Scientist: The target is a haloacid dehalogenase from Alphaproteobacteria, or possibly one domain of it: MTGLVIFDFDGVIANSEIIALAELQAMLAEHGLKLDRGQMIDRFLGNSLDRIVGILAAETGRPVAADFRARWYDRLFARYEVELQPVAGISEVLDALEDRGTDYCIASGSSRLRLSVSMGCIGMADRFKDRAFSAEDVRCGKPEPDLMLYAAAMRGAMVPDCLVVEDATAGVLSARRAGMRALGFVGGEHLAPVRDGQAQALRAAGAFDVVADHAQTLERLAA

The starting design is a 64-residue minibinder: MTELEKEIEKTAEKLKDEGKELKEIIEIILSKQGVPPSEDESKIYEYLIENPNIRNVLNQVMKK

Predicted structure:
Amino acid sequence: MTGLVIFDFDGVIANSEIIALAELQAMLAEHGLKLDRGQMIDRFLGNSLDRIVGILAAETGRPVAADFRARWYDRLFARYEVELQPVAGISEVLDALEDRGTDYCIASGSSRLRLSVSMGCIGMADRFKDRAFSAEDVRCGKPEPDLMLYAAAMRGAMVPDCLVVEDATAGVLSARRAGMRALGFVGGEHLAPVRDGQAQALRAAGAFDVVADHAQTLERLAA
Amino acid sequence: MTELEKEIEKTAEKLKDEGKELKEIIEIILSKQGVPPSEDESKIYEYLIENPNIRNVLNQVMKK
């Protein structure tokens, strides 16, 4: 019986990654690195901004401007403000968990700032008050188990009673290293071109099942 | 509440008032219980998971 559901945020709660990839593509092009969508996914999906800046410098042979990171966040948050939407069906999943008395929280690789801004942009800041946990809250982020164990501890759940919902192999590995079950989710818009391959990767990382939309998430949580 | 839980509550409130983070508070409490310090932070979270009454006391202190 599931006592806590631990959700990844980006690509599971919020359709943020499709926006982030598009803005990064535009910014890289402005700095002399033009990549198509497939190259963007292959090279940058799941990568830190520091790694991306390093690749940009290497590919262009020029130092990256000191304000690149600040401009990136300014542009990203401006787009989030007008475009960011929840992933379809997530409100119904959260409503069903609340109706059953099943606890839930977020465990996100994002900074506290990005997570806070993003929750506000989709109108869910109050819904996740005291139940949103960032990689900045622990020493070791995904794929290490620290963030998942921290979330369980803060919500008062036993490890066998936790289920993690994740769209990335690092997140599934994190859940498995914590001793928790993981449900893979590939319904985020950014994964549309690679959905079958990502589903295979999530199963290989240890997800007990993989679902393509939140109606299916709800079915697996009800079982 | 047990006497141990009351003692932990008092200690945690004092340490919180001194500005210590939850992780530091738990490490100090574990040290007082004779549990040696660990570089592996996940051991702190495992302890809280396995000791729900202590976790509940600490969570109430930190919410204040």

What is the site like?

Colleague: On the target, Leu149, Tyr150, Ala152, Ala153 and Met154 form a largely hydrophobic helical surface, near strand residue Phe133 and loop residues Val138 and Met158. Charges come from Arg112, Asp130, Asp137, Arg139 and Asp146. Every residue we number above 100 is the target's, and the rest are the binder's. All structures and binding effects here are computed predictions, not measurements.

Scientist: With the starting design as the baseline, what does E41Q do?

Colleague: Predicted affinity is essentially unchanged. The replacement removes a negative charge from helix 3, but neither version can be placed confidently on the target, so there are no contacts to compare. The baseline stays.

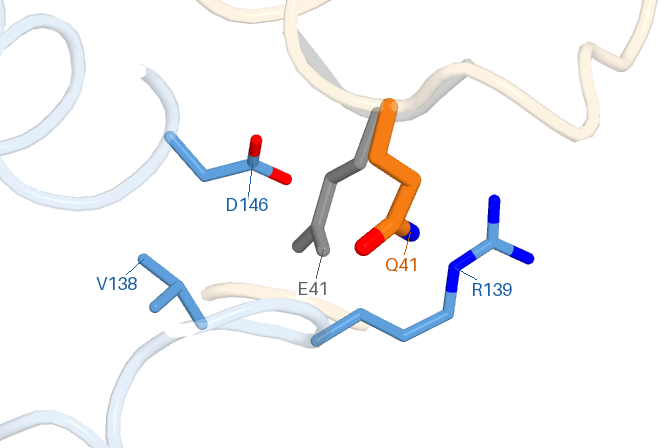
E41Q near target Val138, Arg139 and Asp146, with the old side chain gray, the new one orange and target residues blue. Each close-up shows one of several predicted models, with close polar atoms joined by dashes; the text goes by what most predictions agree on, which may be fewer bonds.

Scientist: And S42T with E46K, both in helix 3?

Colleague: Predicted affinity rises sharply, making this the baseline. The binder now has a defined position, with Thr42 against target Asp146 and Leu149, and Lys46 also against Leu149. Threonine adds a methyl group, and lysine removes a negative charge near an acidic residue. Either could help, but their effects cannot be separated.

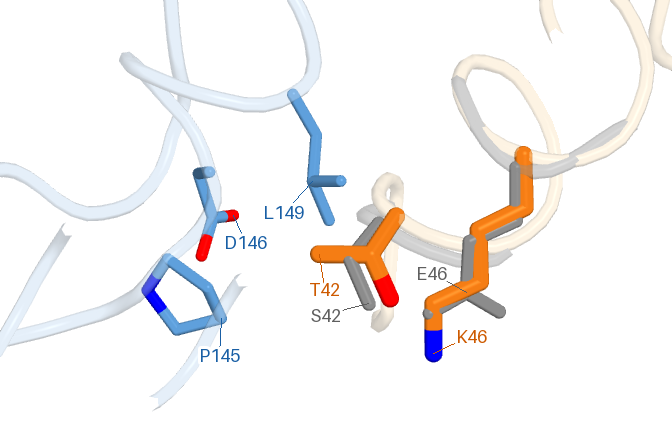
S42T and E46K with target Pro145, Asp146 and Leu149.

Scientist: What about K23F, E41N, R55A and N59W together?

Colleague: That mutant is predicted to bind more tightly, and all four carry forward. In helix 2, Lys23 hydrogen-bonds to the backbone of target Asp137, whereas Phe23 lies against Val138 and Arg139. Glu41 gives up its salt bridge and backbone hydrogen bond to Arg139, and Asn41 only brushes Asp146. In helix 4, Arg55 rests on Gly156, while Ala55 grazes Ala153 and Met154. Asn59 has no lasting partner, but Trp59 covers Asp130, Phe133 and Met154.

Elsewhere, binder Glu27 takes over the salt bridge to Arg139, Lys63 pairs with Asp130, and Leu22 meets Tyr150, although helix 3 loses some packing. Burying the new aromatic rings plausibly helps, but no single replacement can take the credit.

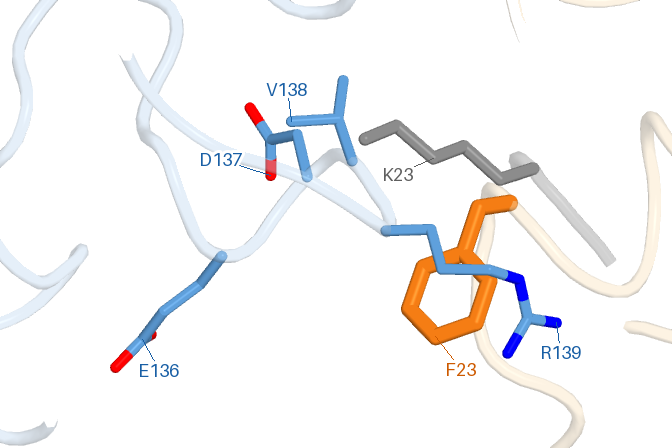
An overlay showing K23F with target Asp137, Val138 and Arg139.

Scientist: How does a mutant with E27V, N41E, Y45R and I49E fare?

Colleague: Predicted affinity falls steeply, and no reliable complex emerges. In the baseline, Glu27 pairs with target Arg139, Asn41 skims Asp146, Tyr45 lies across Asp146, Leu149 and Tyr150, and Ile49 sits against Ala152, Ala153 and Met158. The mutant removes the salt-bridging acid and puts charges on a hydrophobic face, so there are several likely causes.

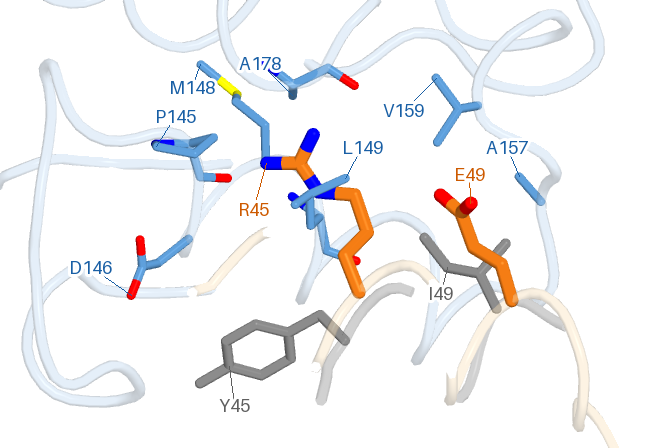
An overlay showing Y45R and I49E near target Asp146, Leu149 and Val159.

Scientist: What happens with F23Q alone?

Colleague: It comes out behind in the prediction. Gln23 still reaches target Arg139 but loses Val138, and extra contact between Lys63 and Asp130 does not compensate. A polar amide probably covers the valine less well than a phenyl ring.

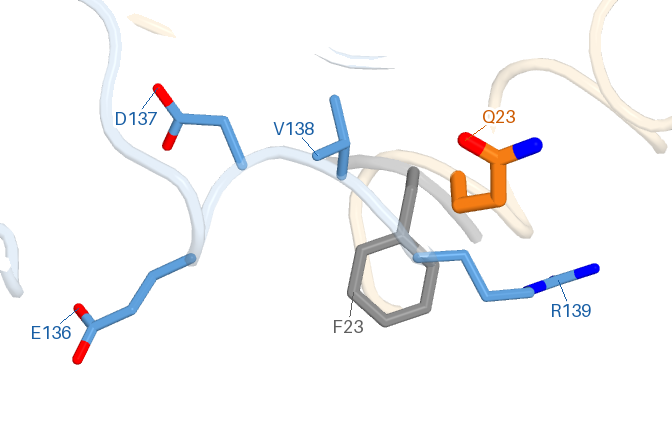
F23Q with target Asp137, Val138 and Arg139.

Scientist: And E27S with W59Q?

Colleague: This pair is far inferior by the score. Ser27 has no steady partner in place of the salt bridge to target Arg139. Gln59 keeps Met154 but lets go of Asp130 and Phe133. Binder Phe23 also loses Val138, which Tyr45 picks up. Both replacements shed contacts, and either could account for much of the loss.

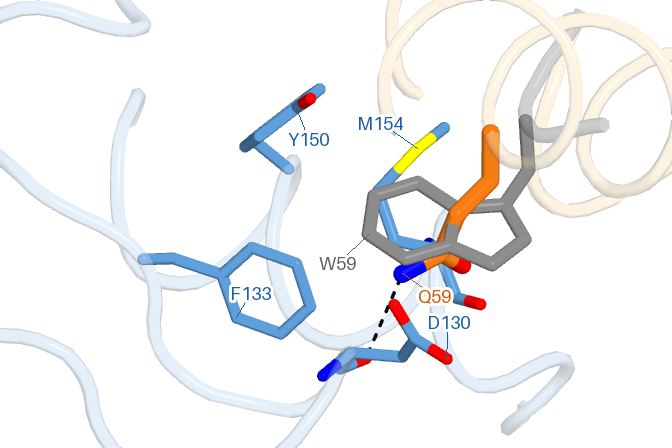
W59Q with target Asp130, Phe133 and Met154.

Scientist: Suppose the replacements are L22F, F23W, A55G and W59F?

Colleague: Predicted affinity decreases greatly, and the binder's placement becomes uncertain. In the baseline, Leu22 meets target Tyr150, Phe23 meets Val138 and Arg139, Ala55 lies near Ala153 and Met154, and Trp59 spans Asp130, Phe133 and Met154. Changing ring sizes may spoil the fit, and glycine tends to destabilize helices, but the culprit is unknown.

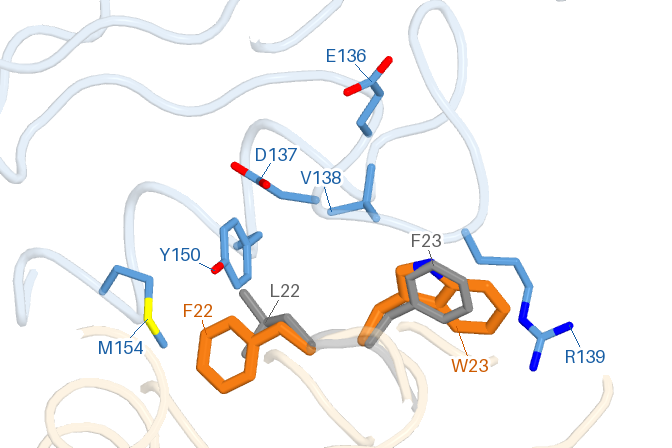
F23W and L22F with target Val138, Arg139, Tyr150 and Met154.

Scientist: What do E27D and K63E do?

Colleague: The mutant is predicted to bind far more weakly, with no dependable arrangement on the target. Both positions form salt bridges in the baseline. Aspartate keeps the charge at 27 but may be too short for target Arg139, while Glu63 would face Asp130 with a like charge.

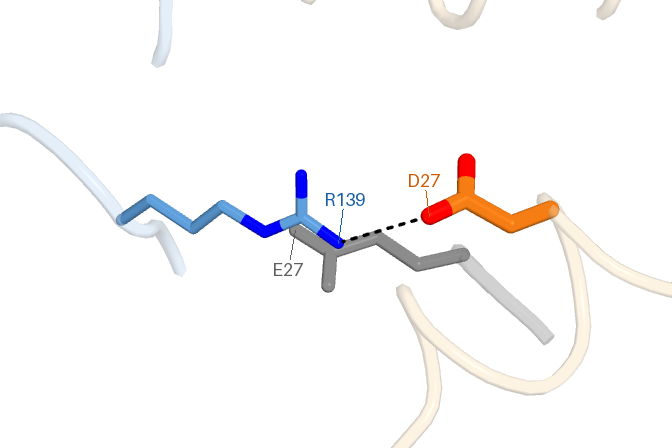
E27D with target Arg139.

Scientist: How about E21V, E27D, K46Q and A55R?

Colleague: They come out far behind in the prediction, and the binder shifts. Loop residue Glu21 forms a salt bridge with target Arg112, whereas Val21 lies against Asp137 and Val138. Asp27 only grazes Arg139, consistent with insufficient reach. Gln46 loses the light contact of Lys46 with Leu149, and Arg55 leans on Met154 more than alanine does. Binder Asn41 gains a hydrogen bond to Asp146, but Phe23, Thr42 and Tyr45 each lose a partner. The new contacts apparently cannot repay the lost salt bridges and packing.

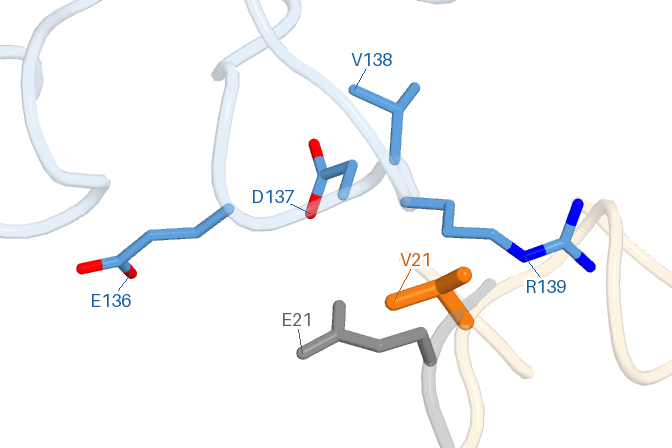
An overlay showing E21V with target Asp137, Val138 and Arg139.

Scientist: What about E27R by itself?

Colleague: Predicted affinity falls a long way, and the complex is no longer well defined. The acid that pairs with target Arg139 becomes a positive charge that would be expected to repel it. This isolates position 27 as sensitive, although it does not separate the lost attraction from the added repulsion.

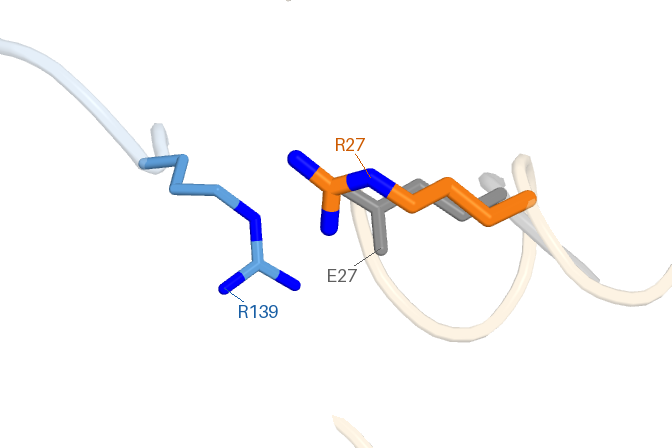
An overlay showing E27R with target Arg139.

Scientist: And F23M with A55G?

Colleague: That mutant is much inferior by the score and finds no convincing position. It removes the ring that covers target Val138 and Arg139, along with the methyl group near Ala153 and Met154. Poorer packing, a looser helix 4, or both could be responsible.

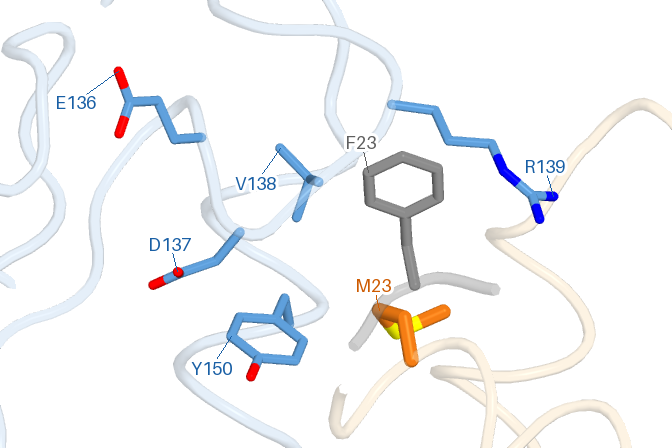
F23M with target Val138, Arg139 and Tyr150.

Scientist: What does A55L do?

Colleague: Predicted affinity decreases. Leu55 makes fuller contact with target Ala153 and Met154 than alanine does, and Lys46 settles against Leu149. However, Trp59 loses Asp130 and Phe133, the Lys63 salt bridge breaks, and binder Asp40 comes close to the like-charged Glu144. The extra bulk seems to prop helix 4 away from its other partners.

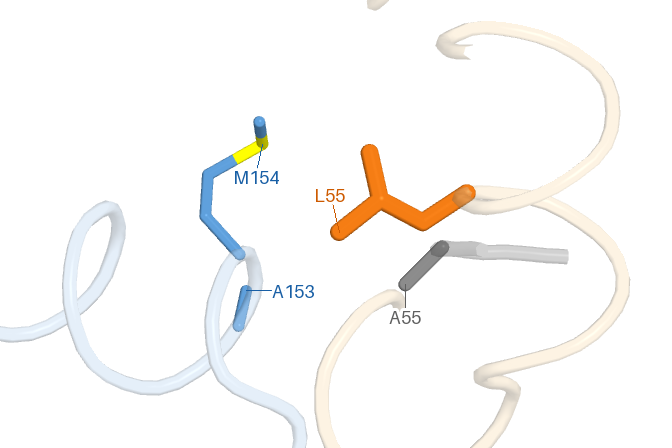
A55L with target Ala153 and Met154.

Scientist: And I49L, which swaps one isomer for another?

Colleague: It is predicted to bind much more weakly. Leu49 keeps target Ala152 and Ala153 but misses Met158. Isoleucine branches nearer the backbone, which may suit this spot, although that lost contact hardly explains so large an effect.

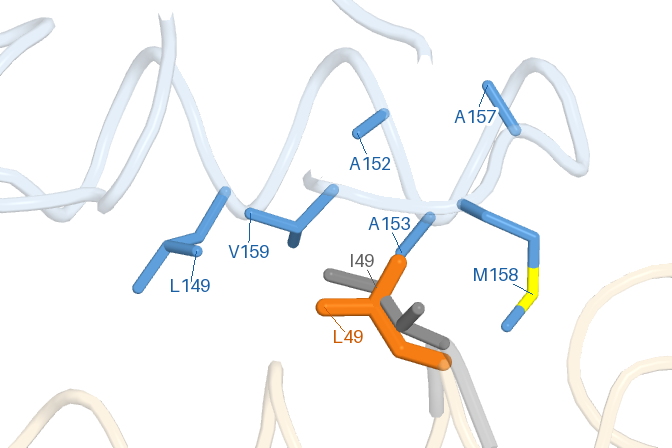
I49L with target Ala152, Ala153 and Met158.

Scientist: What happens with L22Y?

Colleague: Predicted affinity increases greatly, and this mutant becomes the baseline. Leu22 rests on target Tyr150, whereas Tyr22 lies against Arg112 and Asp137. Binder Phe23 gains a backbone-to-backbone hydrogen bond with Asp137, Trp59 hydrogen-bonds to Asp130, and Lys63 also nestles against Asp130. A ring with a polar tip plausibly suits those charged neighbors and seats the whole binder better. The earlier Phe22 came with other replacements, so it cannot tell us whether the hydroxyl matters.

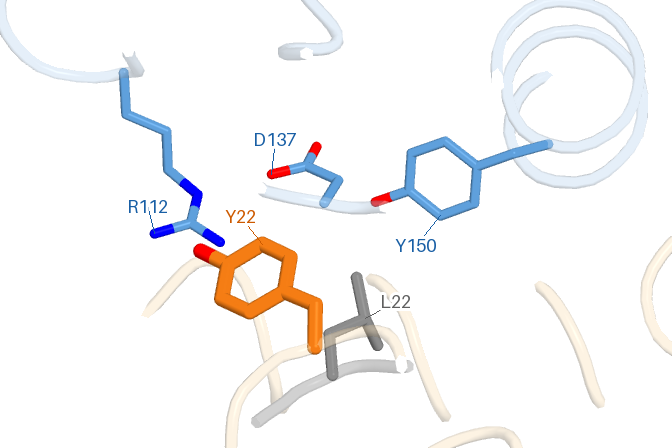
L22Y with target Arg112, Asp137 and Tyr150.

Scientist: How do Y45E and L48V fare?

Colleague: Predicted affinity falls sharply, leaving no trustworthy binding geometry. Tyr45 covers target Asp146, Leu149 and Tyr150, while Leu48 only skims Ala153 and Met154. Glutamate removes the ring and brings an acid toward Asp146, making it the likelier cause, but valine's lower helix propensity could contribute.

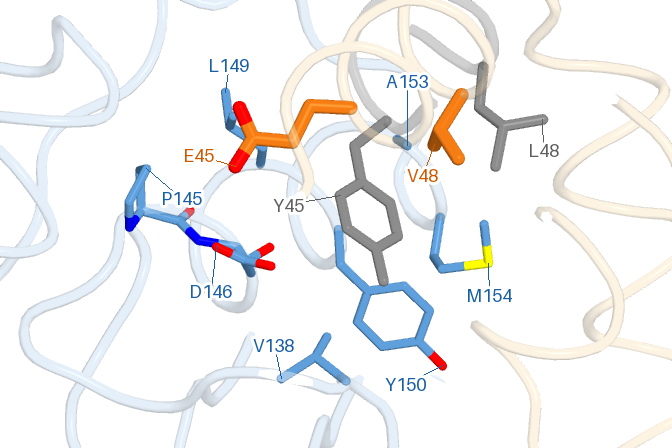
An overlay showing Y45E and L48V with target Asp146, Leu149, Tyr150, Ala153 and Met154.

Scientist: And F23M with M62L?

Colleague: The pair comes out behind in the prediction. Met23 keeps target Val138 and Arg139 and adds Tyr150, but loses its packing and backbone hydrogen bond with Asp137. Met62 lightly touches Tyr150 and Met154, and Leu62 only Tyr150. Tyr45 and Trp59 gain hydrogen bonds, yet Ile26 loses Tyr150, Thr42 loses Leu149, and Ile49 loses Ala152. The scattered losses suggest a poorer fit, attributable to neither replacement alone.

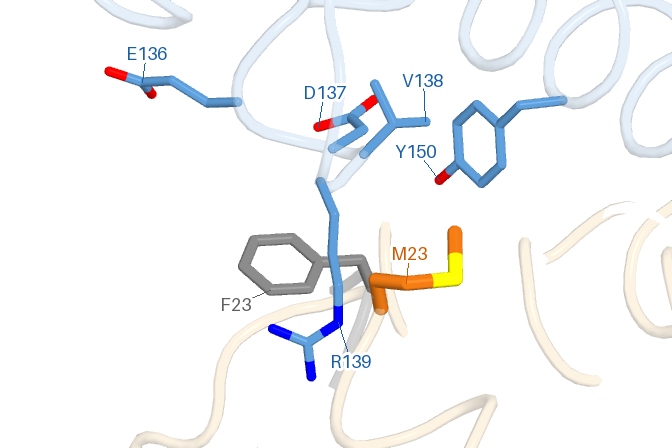
F23M with target Asp137, Val138, Arg139 and Tyr150.

Scientist: Which design is best overall?

Colleague: The one carrying L22Y, K23F, E41N, S42T, E46K, R55A and N59W. Its interface is confidently modelled, and it is predicted to bind far more tightly than the start: MTELEKEIEKTAEKLKDEGKEYFEIIEIILSKQGVPPSEDNTKIYKYLIENPNIANVLWQVMKK

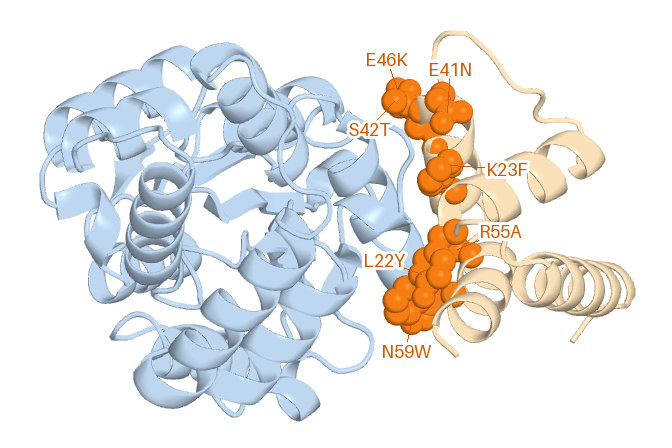
The final complex, with the target pale blue, the binder pale orange and side chains that differ from the start as orange spheres.

Scientist: So what does this target want from a binder?

Colleague: The predictions favor hydrophobic packing flanked by matched charges. On helix 2, they favor tyrosine at 22 against target Arg112 and Asp137, phenylalanine at 23 over Asp137, Val138 and Arg139, and glutamate at 27 to reach Arg139. Ile26 covers Tyr150, though it is never varied.

On helix 3, Thr42 meets Pro145 and Leu149, Tyr45 spans Asp146, Leu149 and Tyr150, and position 49 prefers isoleucine against Ala152, Ala153 and Met158. On helix 4, alanine at 55 appears to leave room for Trp59 to reach Asp130, Phe133 and Met154, and for Lys63 to pair with Asp130. The case for positions 42, 45, 59 and 63 rests on contacts and combined replacements.

Single replacements argue against glutamine at 23, arginine at 27, and leucine at 49 or 55. Combined ones also caution against shortening Glu27, putting charges at 45 or 49, an acid at 63, or glycine at 55. Above all, the predictions favor side chains that add contact without displacing the rest of the interface.